Side-chain swaps in a minibinder against a Clostridia WG repeat protein

The binder covers a surface of strands, neighbouring loops and a short helical stretch on its target, a WG repeat-containing protein from Clostridia. It is a 92-residue minibinder that meets this surface mainly through its fourth strand and its helix. The structures and all effects on binding described here come from calculation rather than experiment.

Target sequence, possibly one domain of the protein: MITYTISDDTVLMVNNKQNDFRHNINRVVEIEGLLIVHTFDSIEKKGNIKMFEQPVNGVYAINASGVIEWNIKDIIHNEDMYTGILTDEKGNLVVNTFSGIAKIIDVKTKRIIGKLVTK

Starting binder sequence: LNLLAGFDFVSEVVFTAEVGGYSVEIDAEVYRNDDGLVAIVVTLILRDLRSPNPPEEEEVTHFFQSEGGVPDDDGVRDFALDVAEYVVANLQ

Predicted complex (target, then binder):
């Protein structure tokens, strides 16, 4: 279990290391010894949010030393707006996209193992 | 995969707006689960007001998730309108 704190809504603190994502940290889940960080300026944290100003590829993996291991672009290779993350019943990462296609990712292997239309 | 599994309905905001030459019917539903995760589901029905009669309709749905608190109806309305503006801009 990786201990972390969030400062100013945008900065993740792990093991005395800071990562400023410059957008709100919307959700953090731990999968396979990594913190998976979703950045998205949600209405509950910021008020009047502009969709054009949302981060592109706002999903990161942070290790126990506080170092960014990867960004979602290293796995999916497209620019997209990510609107949510969750962990499925098998412990896989699910990323939701604005385009409506969720991707299921095996975090250990960094492979896309499924796709779903989100309706 | 059901993105709303385990979520309970909280509120719904329904309205119509004119955005960038479109008439947009907007339905924003707010849900919350036992872990405090909030889901907002925005459904848009877009009609191009400049199209020949009858205008073609397009329906799209977008899902958003947050660990923040549940927004009030005014906040949901403002958010859903911003989503509609974004969608219309990307059609042009």
């Amino acid at each position: 279990m990786i201990t972390y704190t969030i400062s100013d809504d945008t900065v993740l603190m792990v093991n005395n290391k800071q990562n400023d994502f410059r957008h709100n940290i919307n959700r953090v889940v731990e999968i396979e010894g990594l913190l998976i960080v979703h950045t998205f300026d949600s209405i509950e944290k910021k008020g009047n949010i502009k969709m054009f100003e949302q981060p592109v590829n706002g999903v990161y993996a942070i290790n126990a030393s506080g170092v960014i291991e990867w960004n979602i672009k290293d796995i999916i290779h497209n620019e997209d707006m990510y609107t949510g993350i969750l962990t499925d019943e098998k412990g896989n990462l699910v990323v939701n996209t604005f385009s409506g296609i969720a991707k299921i990712i095996d975090v250990k292997t960094k492979r896309i193992i499924g796709k779903l239309v989100t309706k | 995969l059901n993105l709303l599994a385990g979520f309970d309905f909280v509120s719904e905001v329904v309205f119509t707006a004119e955005v960038g030459g479109y008439s947009v019917e907007i339905d924003a539903e707010v849900y919350r689960n036992d872990d405090g995760l909030v889901a907002i589901v925005v459904t848009l029905i877009l009609r191009d007001l400049r199209s020949p009669n009858p205008p073609e309709e397009e329906e799209v749905t977008h899902f958003f998730q947050s660990e923040g608190g549940v927004p009030d109806d005014d906040g949901v309305r403002d958010f859903a309108l911003d989503v509609a503006e974004y969608v219309v801009a990307n059609l042009q």

Each trial makes swaps in the baseline, the best design so far, and is compared with it. Swapped positions belong to the binder, and the residues they touch belong to the target.

Trial 1 is F64P/F79L. The binder's strand residue Phe64 rests against target Phe40, Met51, Thr83 and Phe98, and its helix residue Phe79 against Ile43 and Met51. Should these swaps be made, recognition of the target is predicted to deteriorate. No reliable bound arrangement emerges. Both rings are lost, and proline may also distort the strand.

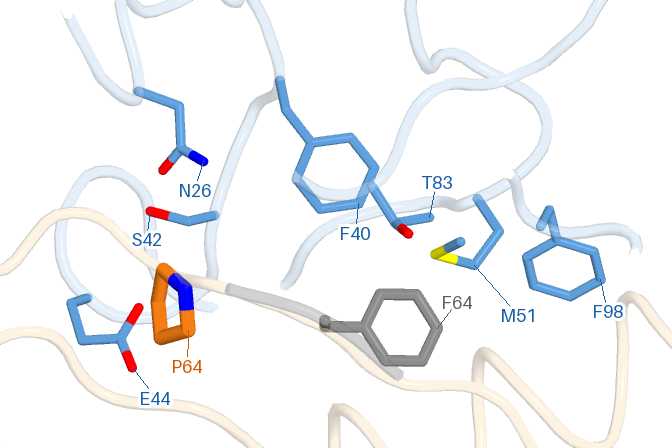
F64P laid onto the baseline's pose near target Phe40, Met51 and Phe98, with the old side chain gray, the new one orange and target residues blue. Throughout, dashed lines are the polar contacts of just the one model drawn; the text counts only contacts that most of the models share.

Trial 2 is L1T/F64L. Leu1, in the binder's opening loop, grazes target Leu116, while Phe64 occupies the patch around Phe40 and Phe98. All told, the variant is predicted to bind more weakly. Its placement is uncertain. Leucine may fill that patch less well than a ring, though the swap at position 1 could also contribute.

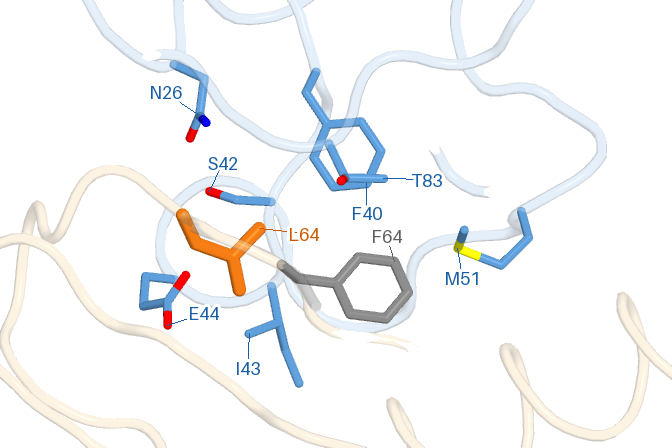
F64L laid onto the baseline's pose near target Phe40, Met51 and Thr83.

Trial 3, L1F/L37W, changes Leu1, which brushes target Leu116, and third-strand Leu37, which lies against Arg27. The binder bearing these swaps is expected to engage the target less tightly than the baseline does. The larger rings may be hard to accommodate, but there is no dependable pose to show it.

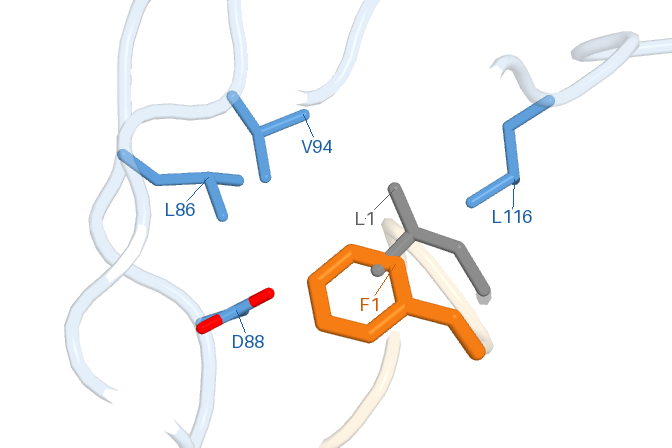
L1F beside target Leu86, Val94 and Leu116.

Trial 4 is D82Y/V83G, in the helix. Asp82 leans on target Lys50 and hydrogen-bonds to the Met51 backbone, and Val83 touches Met51 and Phe98. The pair has essentially no effect on predicted binding. In a shifted pose, Tyr82 keeps the hydrogen bond and meets Ile49, Met51, Gln54 and Phe98, while Gly83 hardly reaches Phe98. The ring may offset the lost valine, though contacts also come and go elsewhere.

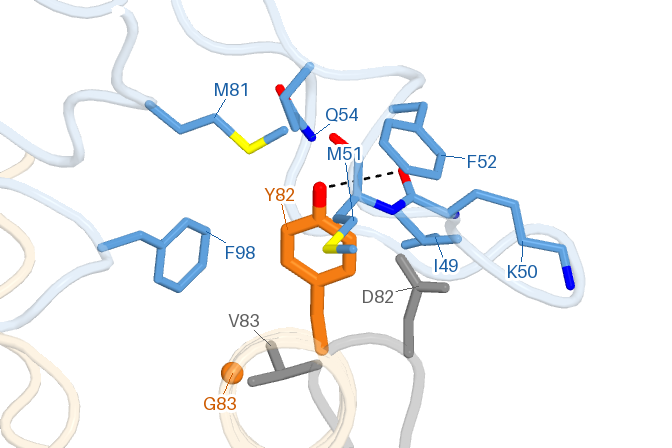
D82Y/V83G with target Ile49, Met51, Gln54 and Phe98.

Trial 5 is S66M/E67P, where the fourth strand runs into a loop. Ser66 hydrogen-bonds to target Asn26, and Glu67 forms a salt bridge with Arg27. With these swaps, recognition is predicted to continue much as before. Met66 now lies against Phe40, Ser42 and Ile43, while Pro67 meets Asn26 and Phe40 through Ser42, with a backbone hydrogen bond to Ser42. New packing seems to balance the lost polar contacts.

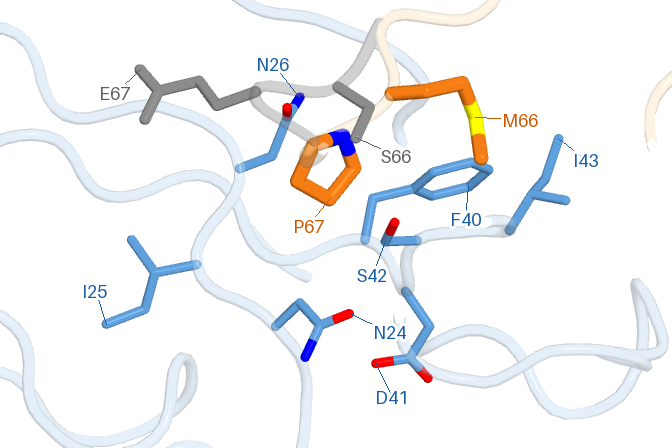
S66M/E67P near target Asn26, Phe40 and Ser42, with the old binder laid onto the new pose.

Trial 6 is L3T/L37Y. Leu3, in the opening loop, touches target Asn96 and Thr118, and Leu37 touches Arg27. The pair greatly weakens predicted binding. The binder cannot be placed with confidence, so contacts offer no explanation.

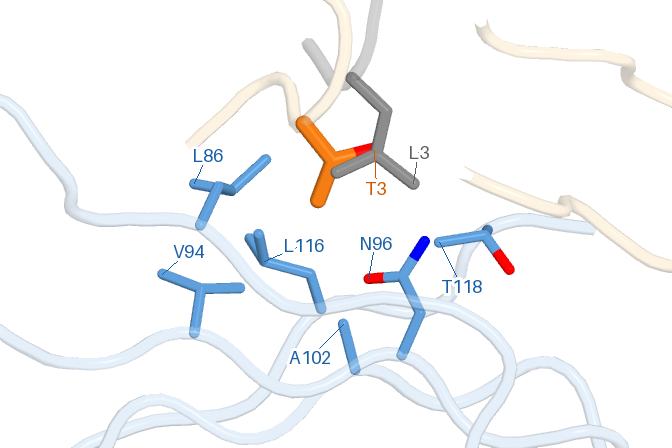
L3T near target Leu86, Asn96 and Thr118.

Trial 7 is Y86W/V87R, in the helix. Tyr86 sits among target Met51, Phe52, Met81 and Phe98, and Val87 also touches Phe98. Overall, the variant is computed to bind more weakly. No trustworthy pose results; a bulkier ring, a charge or both may suit this nonpolar patch poorly.

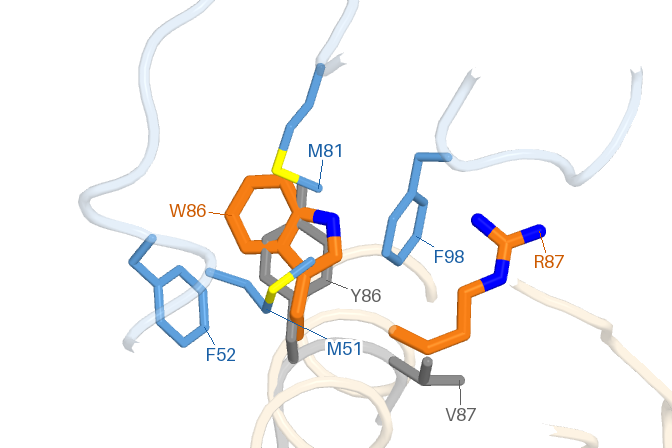
Y86W/V87R with target Met51, Phe52, Met81 and Phe98.

Trial 8, L3E/F64P, replaces the leucine beside target Asn96 and Thr118 and the ring beside Phe40 and Phe98. This binder is predicted to engage the target far less tightly than the baseline, which is still the starting design. Its position is unresolved. Losing hydrophobic side chains at two separate sites is a plausible cause.

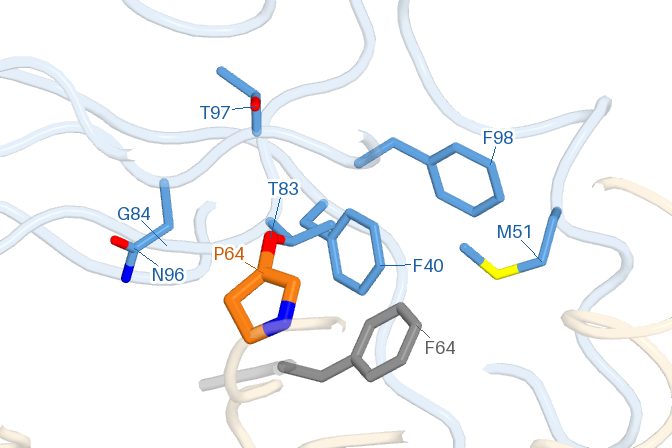
F64P among target Phe40, Met51, Thr83 and Phe98.

Trial 9 is Q65F/D72E. Gln65, on the fourth strand, makes backbone hydrogen bonds to target Asn26 and Thr83, touches Gly84 and hydrogen-bonds to Asn96. Loop residue Asp72 has no lasting target contact. Should both swaps be made, recognition is predicted to improve greatly. Phe65 keeps the backbone bonds and spreads over Gly84, Leu86 and Asn96, while Glu72 remains unengaged. A flat ring probably suits the open surface above glycine, although neither swap is tested alone. Both carry forward into the new baseline.

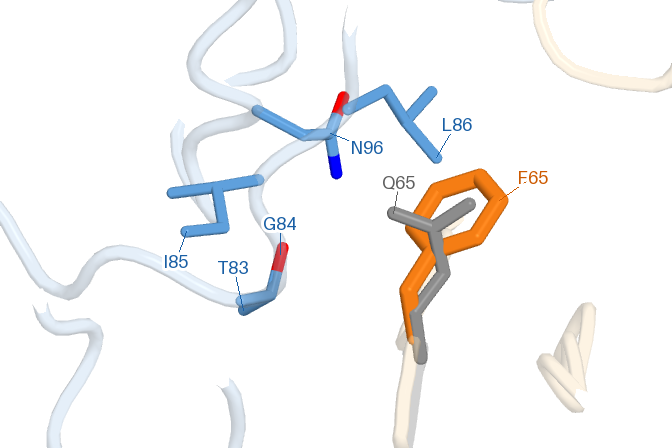
Q65F with target Gly84, Leu86 and Asn96.

Trial 10 is F63H/N90Q. Strand residue Phe63 hydrogen-bonds through its backbone to target Thr83 and Asn96 and touches Thr118 and Lys119; helix residue Asn90 has no stable partner on the target. The pair improves predicted binding. His63 keeps all but the Lys119 contact, and Gln90 just reaches Phe52. These small changes do not clearly explain the gain. Both swaps join the baseline.

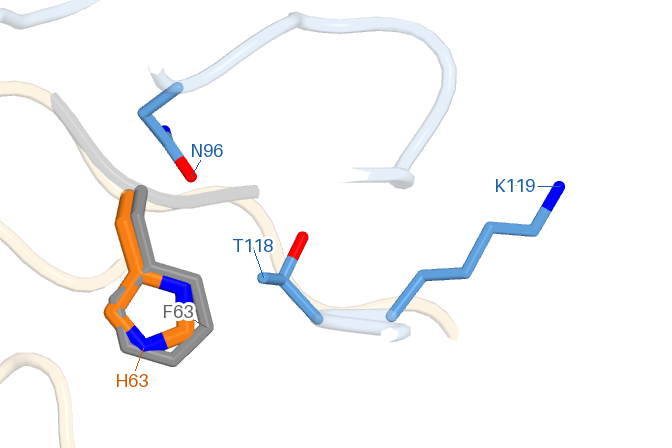
F63H beside target Asn96, Thr118 and Lys119.

Trial 11 is L3Y/D82L. In this baseline, Leu3 touches target Leu86, Leu116 and Thr118, and Asp82 touches Lys50 and Met51 while bonding to the Met51 backbone. All told, the variant is expected to bind more weakly. Tyr3 adds contact with Ala102 and a hydrogen bond to Asn96, but Leu82 meets only Ile49. Binder Leu1 also leaves Ile104, and binder Val83 leaves Met51. The losses, including a hydrogen bond that leucine's side chain cannot make, may outweigh the gains.

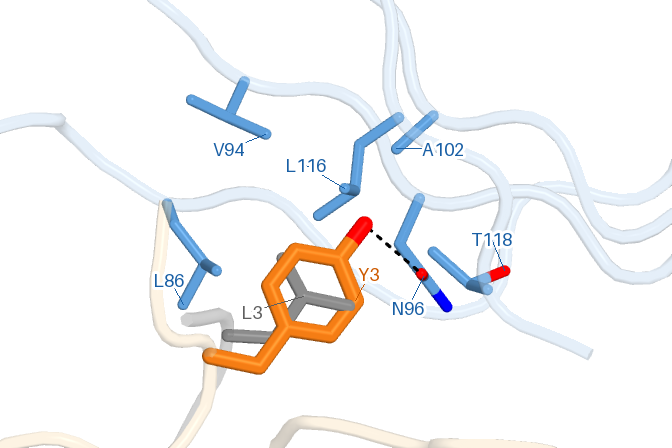
L3Y among target Leu86, Asn96, Ala102 and Thr118.

Trial 12 is F79I/A89I, in the helix. Phe79 covers target Ile43, Ile49 and Met51, and Ala89 touches Phe52. The resulting binder is predicted to engage the target about as tightly as the baseline does, and is not kept. Ile79 retains only Ile43, Ile89 still meets Phe52, and some packing elsewhere is lost. Either both positions tolerate other nonpolar side chains or the effects cancel.

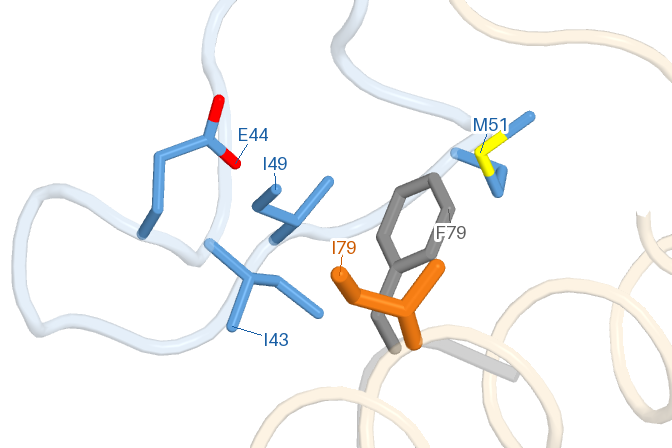
F79I with target Ile43, Ile49 and Met51.

Trial 13 is L1F/L3F. Leu1 now nestles against target Val94, Ile104 and Leu116, and Leu3 against Leu86, Leu116 and Thr118. The pair weakens modelled binding. Phe1 keeps only Leu116, while Phe3 trades Leu116 for Asn96 and Ala102. Branched leucines may fit this surface better than rigid rings.

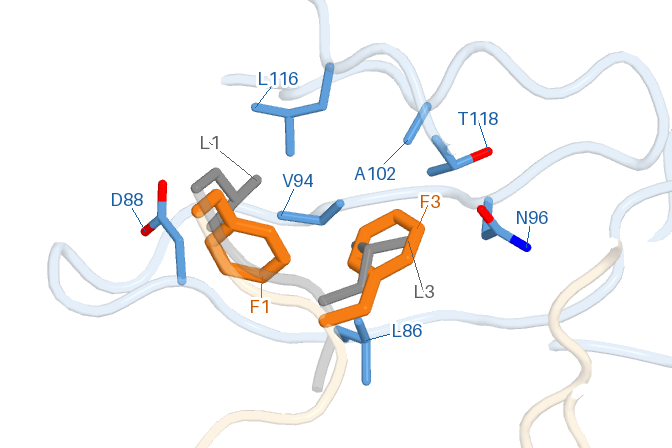
L1F/L3F near target Leu86, Val94, Leu116 and Thr118.

Trial 14, L3F/D82L, changes the leucine on target Leu86, Leu116 and Thr118 and the aspartate bonded to Met51. If these swaps are made, recognition is expected to deteriorate. Phe3 keeps the leucine's partners and adds Asn96 and Ala102, but Leu82 touches only Ile49, and binder Leu1 and Val83 again lose Ile104 and Met51, respectively. Extra contact at position 3 apparently does not make up for this.

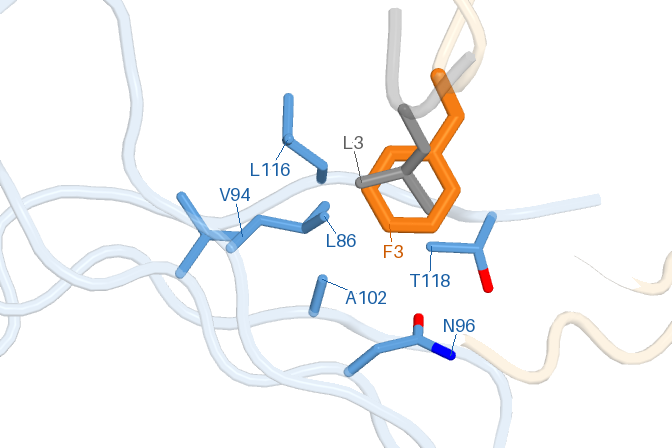
L3F among target Leu86, Asn96, Ala102 and Leu116.

Trial 15 is F65V/Y86F. Phe65 covers target Gly84, Leu86 and Asn96, and Tyr86 contacts Met51, Phe52, Met81 and Phe98. On balance, the variant is predicted to bind more weakly. Val65 keeps the backbone hydrogen bonds but loses the packing, whereas Phe86 keeps the tyrosine's partners. Valine is probably too short, though the missing hydroxyl at position 86 could also matter.

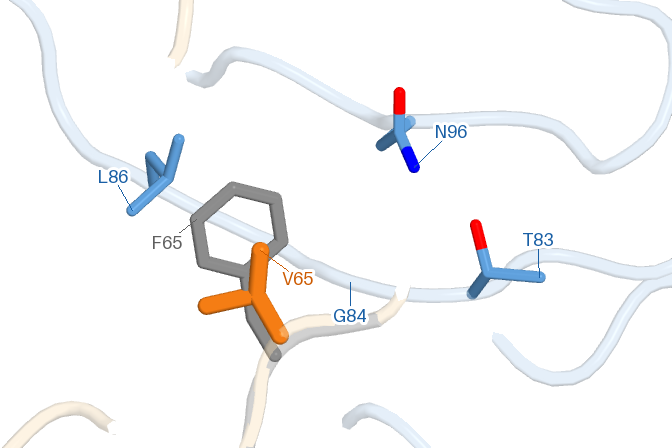
F65V with target Thr83, Gly84, Leu86 and Asn96.

Trial 16 is P71F/D82I. Loop residue Pro71 touches target Ile43, and Asp82 sits against Lys50 and Met51. The binder bearing these swaps is computed to engage the target less tightly than the baseline does. Phe71 adds Glu44, but Ile82 only skims Ile49 and Met51, with no hydrogen bond, and binder Val83 loses Met51. A looser fit around Met51 is a possible cause.

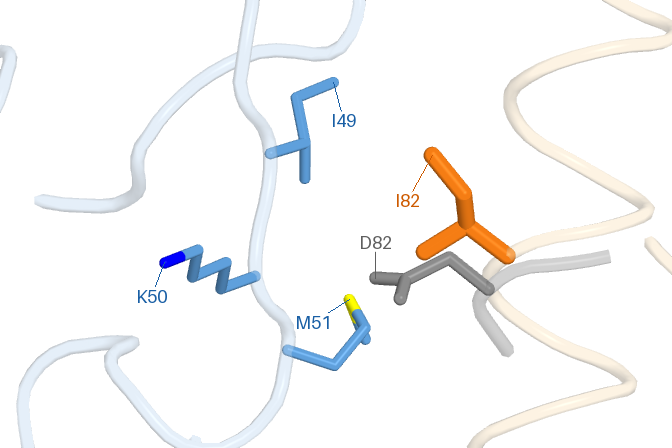
D82I beside target Ile49, Lys50 and Met51.

The best design overall comes from trial 10. It carries F63H/Q65F/D72E/N90Q, has a confidently modelled interface and is predicted to bind far better than the start.

Final binder sequence: LNLLAGFDFVSEVVFTAEVGGYSVEIDAEVYRNDDGLVAIVVTLILRDLRSPNPPEEEEVTHHFFSEGGVPEDDGVRDFALDVAEYVVAQLQ

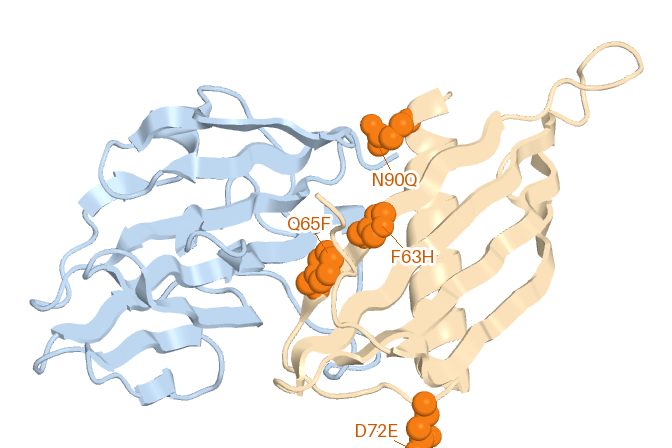
The whole final complex, with the target pale blue, the binder pale orange and side chains that differ from the start as orange spheres.

The predictions favor a binder whose fourth strand makes backbone hydrogen bonds to target Asn26, Thr83 and Asn96 and presents two rings: Phe64 against Phe40, Met51 and Phe98, and Phe65 across Gly84, Leu86 and Asn96. They also favor leucines at binder positions 1 and 3, near target Leu116. On the helix, they favor Val83, Tyr86 and Val87 around target Phe98, and a residue at 82 that preserves the hydrogen bond to the Met51 backbone. Binder positions 66, 67, 79 and 89 appear more forgiving.

Because swaps come in pairs, each single-position preference is an inference. With that limit, the predictions argue against proline or leucine at 64, a short side chain at 65, leucine or isoleucine at 82, rings at 1, 3 or 37, polar replacements for the opening leucines, and tryptophan at 86 together with arginine at 87.